# Binder substitutions at a mixed polar and nonpolar site on a circoviral protein

A surface that mixes aromatic and aliphatic side chains with charges of both signs poses a chemical problem: a binder must cover the nonpolar groups without stranding the charged ones away from water. The site considered here, on a putative viral replication protein from Circoviridae sp., is such a surface. All structures and changes in binding are computational predictions, not laboratory measurements.

Target sequence: MSKQVIGRTFIGTLNNPTEHYPDITPAEYLEAWRTRAGAEYVTGQLEKGQEGTVHIQFFVQWKKPTKKAITALKKHCKHAHFELVKVNNGADDYCNKEDTRVEGPWEYGLKPARKNLKGDTRRRNE

Starting binder sequence: MRERYRRMLESSGIEGDPAEVERVIALFEEIARRGGEEARRAAARAFFLSPSREALERALQAILSQ

Modelled complex:
Amino acid sequence: MSKQVIGRTFIGTLNNPTEHYPDITPAEYLEAWRTRAGAEYVTGQLEKGQEGTVHIQFFVQWKKPTKKAITALKKHCKHAHFELVKVNNGADDYCNKEDTRVEGPWEYGLKPARKNLKGDTRRRNE
Amino acid sequence: MRERYRRMLESSGIEGDPAEVERVIALFEEIARRGGEEARRAAARAFFLSPSREALERALQAILSQ
């Protein structure tokens, strides 16, 4: 059995997105993880690495009890690289960092609740 | 143009019966021919978010009805 890393939460990286999806904006690429791949939540942005390579950096999560193998994620996008997030210690913040951002961030779906969140507009009072 | 669509479909797991894939590609080509590049790109973006041959057919009919 060709078994790989399995979980419900991943960080993804799509290098050179225009090369693979010339008709699709980064926002639409991210949204499709919800609309087509069934993710509960996705967020990410277009980033530029130090070598000038443009990539989409994103966080994607499915609702319990759904589990996905990386091979299943690759069926949705074979060009992306994925890393399992076993414990979310800010992986979604990593995908929204401002210092490498070219465009974005975008988010779709039901954002998971987080403790000690700063800059989040979900809390208006208190 | 056809290979561009084929690669997108394969890369995104939007594949299935080869005859269905060819019908989808033909629809994109006809939408481009009749509605121009803007219509083709809008159709490709919508299809990427929610694949539907029927939606492409409706988009083409709307173009032809102008």

The binder is a helical miniprotein of 66 residues. Its first helix and the following loop meet target Pro22, Asp23, Arg36, Lys75 and Lys78. Its third helix lies against target Tyr21, Asp23, Ile24 and the helix bearing Glu28, Ala32 and Arg36. Each variant adds script-chosen substitutions to the working design, the best binder so far, and is compared with it.

## The first and third helices

S12N/R41H scores far below the starting design. Binder Ser12 originally makes a hydrogen bond, involving the backbone, with target Arg36, while binder Arg41 only grazes target Pro22 and Asp23. The variant has no reliably modelled binding mode. The larger asparagine may crowd its neighbors, but the two substitutions cannot be separated.

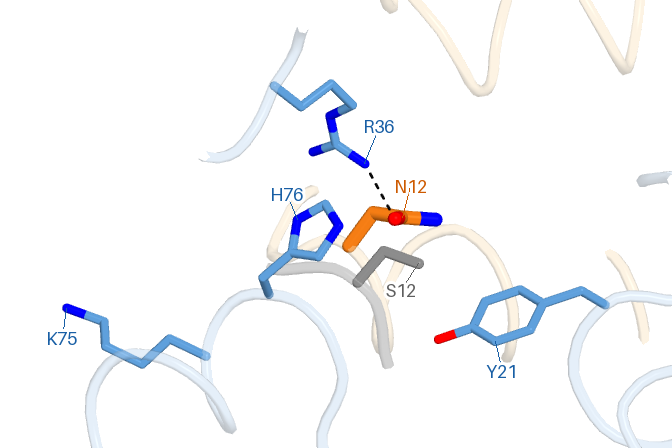
S12N near target Tyr21, Arg36, Lys75 and His76, with the old side chain gray, the new one orange and target residues blue. In every panel, a dashed line is a polar contact in that particular model; the discussion ignores those that don't recur across predictions.

A44N is predicted to be strongly deleterious. Binder Ala44, in the third helix, rests against target Asp23, and with asparagine there the complex becomes uncertain. A polar amide may be costly to bury here, and asparagine also favors helices less than alanine does.

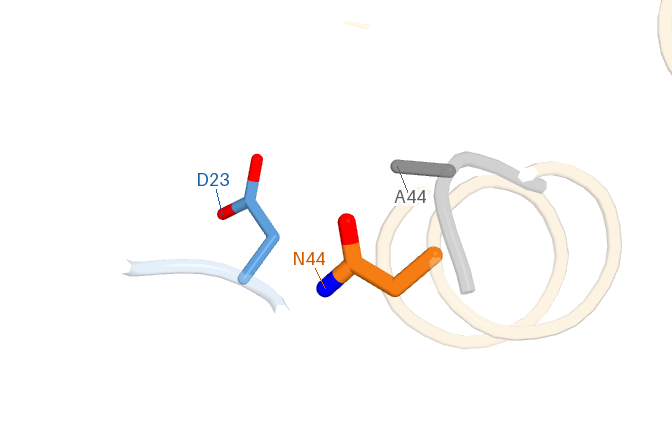
A44N beside target Asp23, with the variant overlaid on the earlier pose.

R4L/I14L/V24I/R53I outperforms the starting design in silico and becomes the working design. Binder Leu4 keeps the contact with target Pro22 but gives up arginine's salt bridge to Asp23. That aspartate now packs and hydrogen-bonds with binder Tyr5, and the like charge of binder Glu37 is no longer close. Binder Leu14 lies against target Arg36 as isoleucine did, and binder positions 24 and 53 make no persistent contact. The gain belongs to the set as a whole.

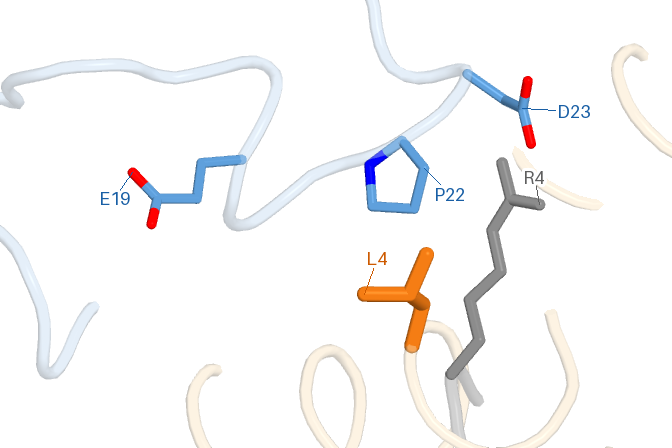
R4L with target Glu19, Pro22 and Asp23.

S12T falls far below the working design. Binder Thr12 only brushes target Arg36, without serine's hydrogen bond. Binder Tyr5 also loses target Asp23, Met8 loses target Tyr21, and Glu37 approaches the aspartate again. Since threonine keeps the hydroxyl, its added methyl branch probably displaces the end of the first helix.

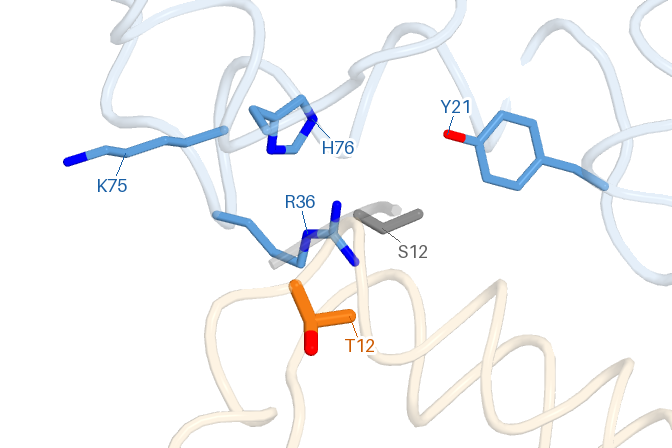
S12T with target Tyr21, Arg36, Lys75 and His76.

R40Y/F48W underperforms by a wide margin in silico. In the working design, binder Arg40 forms a salt bridge with target Asp23. Binder Phe48 nestles among target Tyr21, Ile24, Tyr29 and Ala32, with a backbone hydrogen bond to Arg36. The variant cannot be placed with confidence. Tyrosine removes a complementary charge and tryptophan may be too large for the pocket, and either could account for the loss.

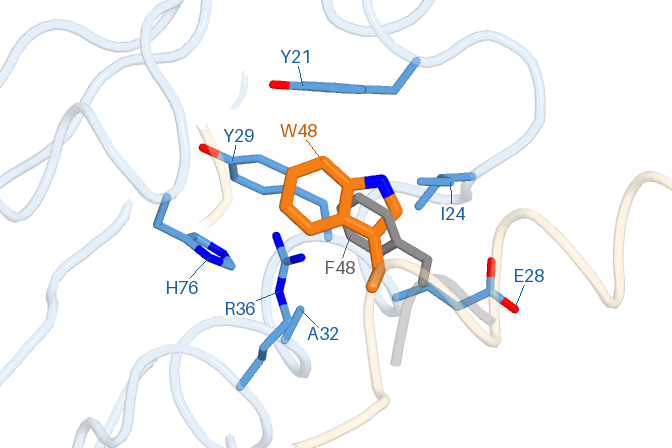
F48W among target Tyr21, Ile24, Glu28, Tyr29, Ala32, Arg36 and His76.

For M8A/R45I, the predicted effect is strongly deleterious. Binder Met8 had covered target Tyr21 and Ile24, while binder Arg45 lay along target Ile24 and paired with Glu28. No dependable complex emerges. Alanine lacks methionine's reach and isoleucine cannot form a salt bridge, so both helices plausibly lose support.

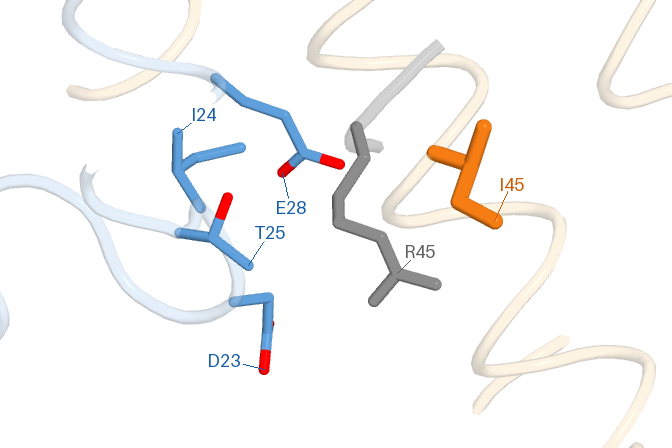
R45I near target Asp23, Ile24, Thr25 and Glu28, with the variant overlaid on the earlier pose.

S12G/F48L also scores far below the working design. The substitutions affect the hydrogen bond from binder position 12 to target Arg36 and the ring that occupies the pocket beside target Tyr21, and the binder's placement becomes unreliable. Glycine may loosen the first helix, while leucine offers less surface than a flat phenyl ring.

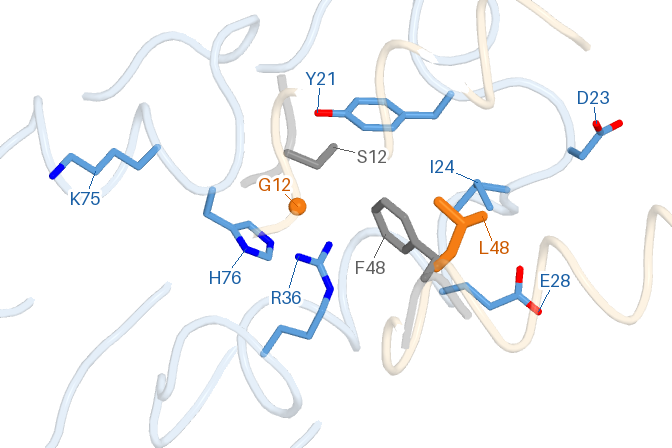
F48L and S12G overlaid on the earlier pose, near target Tyr21, Asp23, Ile24, Glu28, Arg36, Lys75 and His76.

## The first helix and its loop

Y5E/S12G/L14V/L49V underperforms badly in silico. Binder positions 5, 12 and 14 all disengage, the first from target Asp23 and the others from Arg36. Binder Met8 loses target Tyr21, and Ser11 loses target Lys78. In the third helix, Val49 keeps leucine's backbone hydrogen bond to target Thr35 and its packing on Glu28 and Glu31, but touches Thr35 in place of Ala32. The pattern suggests that the first helix peels away, perhaps partly because binder Glu5 repels target Asp23.

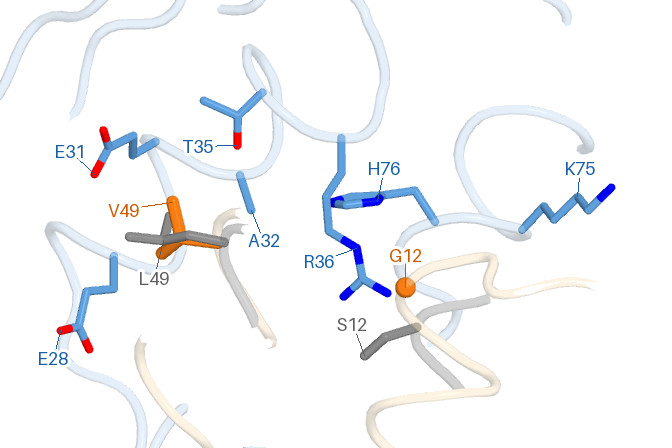
L49V and S12G with target Glu28, Glu31, Ala32, Thr35, Arg36, Lys75 and His76.

S11D/S12K is predicted to be highly deleterious. Binder Ser11 had packed against target Lys78 and His79, hydrogen-bonding to the backbone of the former and to the histidine. The variant yields no trustworthy pose. Aspartate might seem to suit the nearby lysine, but both new charges may be hard to accommodate, especially binder Lys12 beside target Arg36.

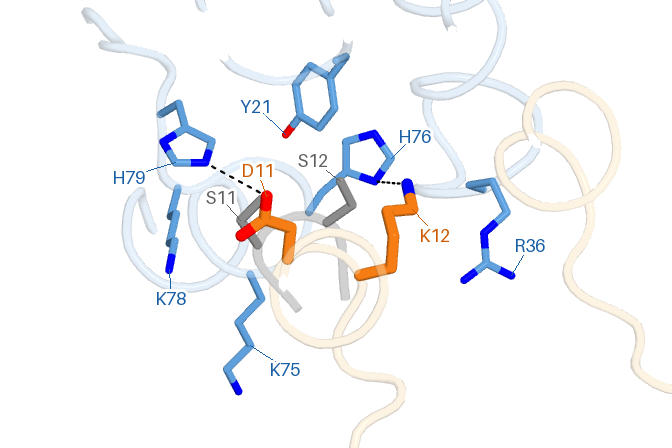
S11D and S12K with target Tyr21, Arg36, Lys75, His76, Lys78 and His79.

E15D is predicted to be beneficial and is carried forward. Neither residue at this binder loop position holds a steady contact with the target. Elsewhere, binder Met8 gains packing on target Pro22 and Ser11 stops packing on target His79. These small shifts do not clearly explain the gain, though the shorter aspartate may favor a suitable loop shape.

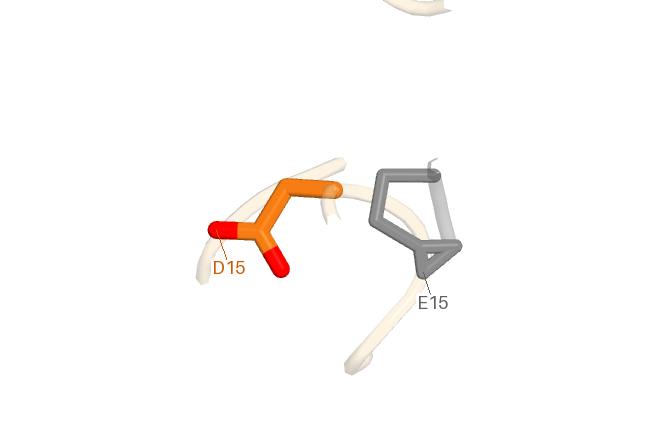
E15D, with no target residue close enough to be drawn.

R7D/M8R/S12L/L14F scores far below the new working design. Binder Arg7 had no lasting target contact, but Met8 spanned target Tyr21, Pro22 and Ile24, and Ser12 and Leu14 both met target Arg36. The modelled complex is now unreliable. Charge on a nonpolar patch and extra bulk beside the arginine are both plausible causes.

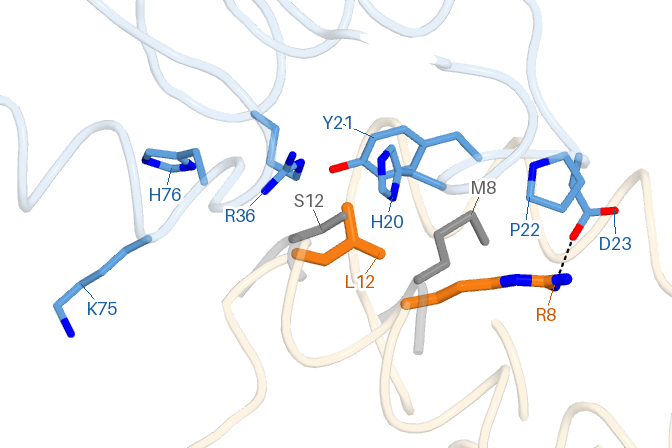
M8R and S12L near target His20, Tyr21, Pro22, Asp23, Arg36, Lys75 and His76.

## The surface around target Tyr21 and Asp23

With M8F/I24V/R33E/F48H, the design underperforms heavily in silico and has no well-defined pose. Binder positions 24 and 33, in the second helix, had no stable target contact, whereas Met8 and Phe48 shared target Tyr21 and Ile24. A rigid ring may fit poorly in place of flexible methionine, and histidine is smaller and more polar than phenylalanine, but neither is tested alone.

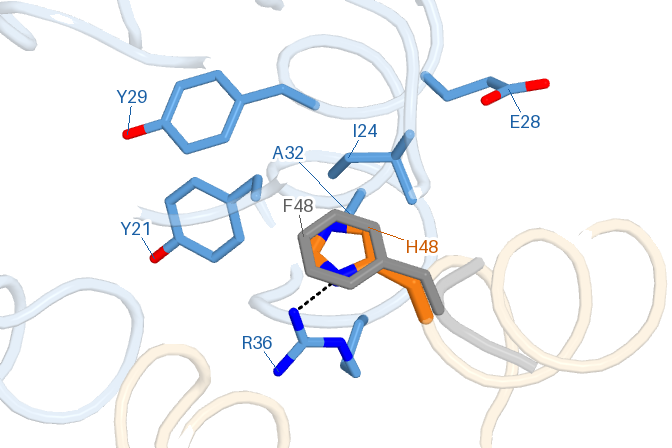
F48H among target Tyr21, Ile24, Glu28, Tyr29, Ala32 and Arg36.

L4R, a return to the starting residue, scores below the working design. Binder Leu4 only skims target Pro22, whereas arginine packs against it and restores the salt bridge to Asp23. Binder Ser11 and Ser12 gain contact with target Tyr21, but Tyr5 loses target Pro22 and Asp23. Leucine is thus preferred in this background, possibly because an exposed salt bridge adds too little to offset the rearrangement.

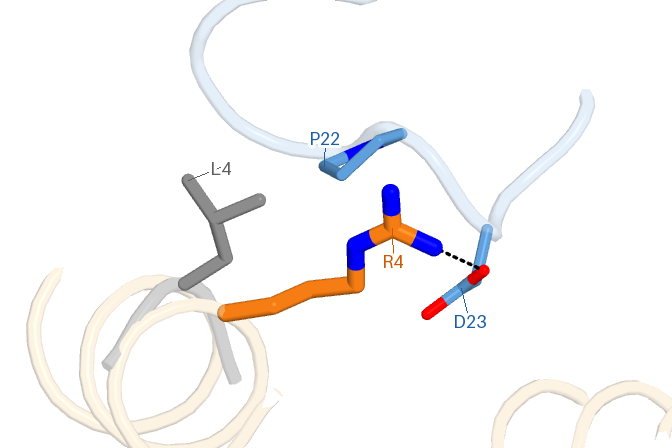
L4R with target Pro22 and Asp23.

S12A/A44I scores above the working design, and both substitutions are retained. Binder Ala12 preserves the backbone hydrogen bond with target Arg36, so that bond needs no hydroxyl. Binder Ile44 packs against target Asp23, where alanine by now only grazed target Ile24. Binder Ser11 gains packing and hydrogen bonds with target Tyr21, while Tyr5 again releases target Pro22 and Asp23, suggesting that those contacts are dispensable. Alanine's helix preference and isoleucine's larger nonpolar surface could each contribute.

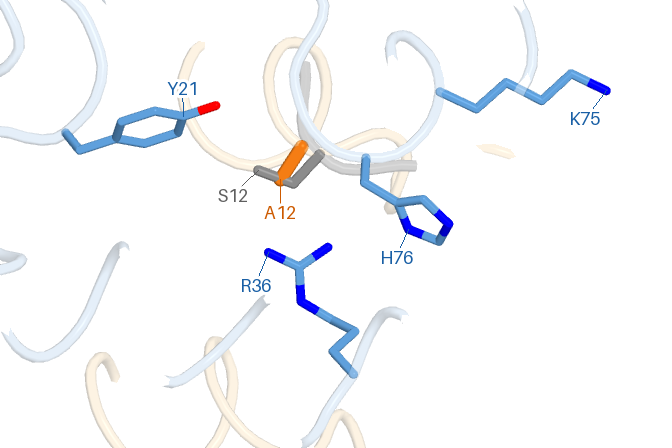
S12A with target Tyr21, Arg36, Lys75 and His76.

S11W/L49R is predicted to be strongly deleterious. Binder Trp11 abandons serine's hydrogen bonds with target Tyr21, Lys78 and His79 and lies instead against Ala32, Trp33, His76 and Cys77. Binder Arg49 pairs with target Glu31 but loses leucine's packing and the backbone bond to Thr35. Binder Phe48 also loses its hydrogen bond with target Arg36. The binder appears to shift, and new contacts from its Leu4 and Arg7 do not compensate.

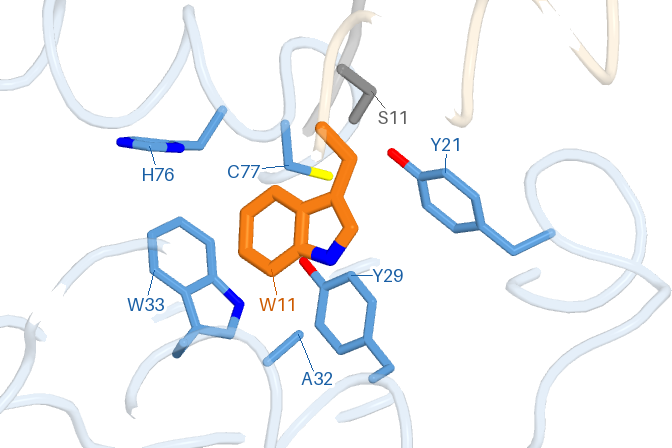
S11W with target Tyr21, Tyr29, Ala32, Trp33, His76 and Cys77, with the old binder overlaid on the new pose.

I44R scores far below the working design. Binder Ile44 sits against target Asp23, so arginine looks like a natural partner, yet no convincing complex results. Together with A44N, this suggests that the position needs a compact nonpolar side chain. Binder Arg40 already supplies the aspartate with a counter-charge.

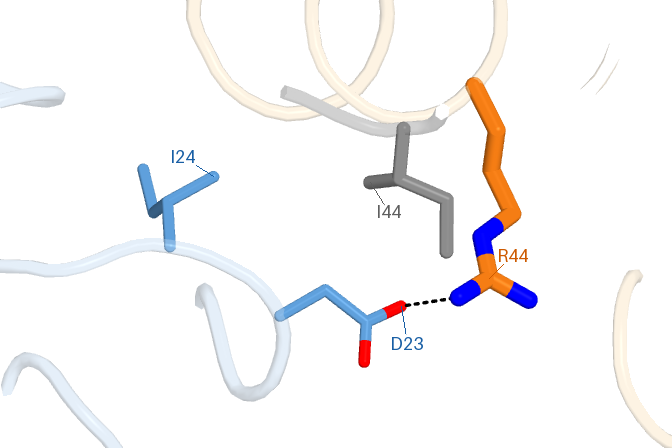
I44R beside target Asp23 and Ile24.

## The edge near target Lys75 and Lys78

G13A underperforms markedly in silico. Binder Gly13, in the loop after the first helix, makes only glancing contact with target Lys75, and alanine packs against it. The added contact does not explain the loss. The turn may require backbone angles that glycine adopts easily and alanine does not.

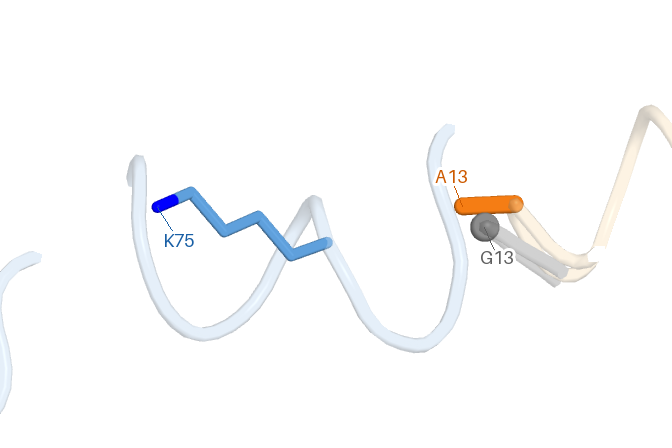
G13A beside target Lys75.

E10F/S11A/L14N/L49V is predicted to be highly deleterious. Binder Phe10 replaces glutamate's salt bridge to target Lys78 with packing alone. Binder Ala11 still touches target Tyr21 but loses serine's hydrogen bonds. Binder Asn14 trades packing on target Arg36 for a hydrogen bond, and Val49 keeps the backbone bond to target Thr35 while losing Ala32. The depleted polar network is a likely cause, although no substitution is isolated.

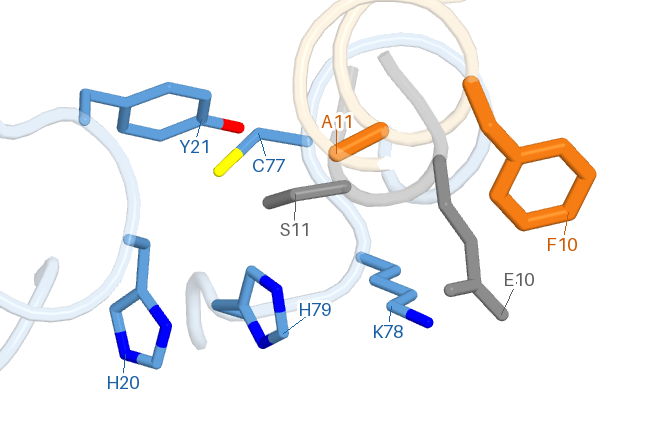
S11A and E10F with target His20, Tyr21, Cys77, Lys78 and His79.

## The complete interface

The best design carries R4L/S12A/I14L/E15D/V24I/A44I/R53I. It scores far above the starting design, and its interface is predicted with confidence.

Final binder sequence: MRELYRRMLESAGLDGDPAEVERIIALFEEIARRGGEEARRAAIRAFFLSPSIEALERALQAILSQ

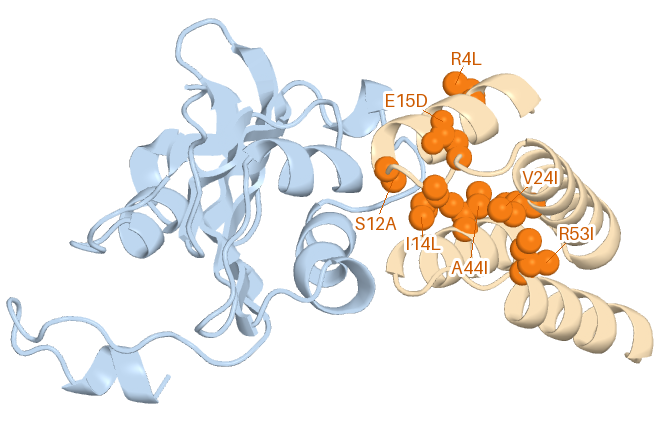
The final complex, with the target pale blue, the binder pale orange and side chains that differ from the start shown as orange spheres.

The predictions favor a nonpolar center on the binder. Phe48 fills the pocket formed by target Tyr21, Ile24, Tyr29 and Ala32, with Met8 against target Tyr21, Leu49 against Glu31 and Ala32, and Leu14 and Pro51 against Arg36. Around this center, binder Glu10, Arg40 and Arg45 pair with target Lys78, Asp23 and Glu28, respectively, and binder Ser11 hydrogen-bonds with target Tyr21, Lys78 and His79. These preferences rest on modelled contacts and combined substitutions, so their individual weights are uncertain.

Single substitutions give firmer guidance. The predictions favor a small, unbranched side chain at binder position 12, such as alanine or serine, along with glycine at 13 and a compact nonpolar residue at 44. They also prefer leucine to arginine at 4 and aspartate to glutamate at 15. They disfavor branching at 12, even a methyl group at 13, and an amide or long charged side chain at 44. An extra salt bridge or contact is no guarantee of better predicted binding at this site, where the close fit of both helices appears to matter more.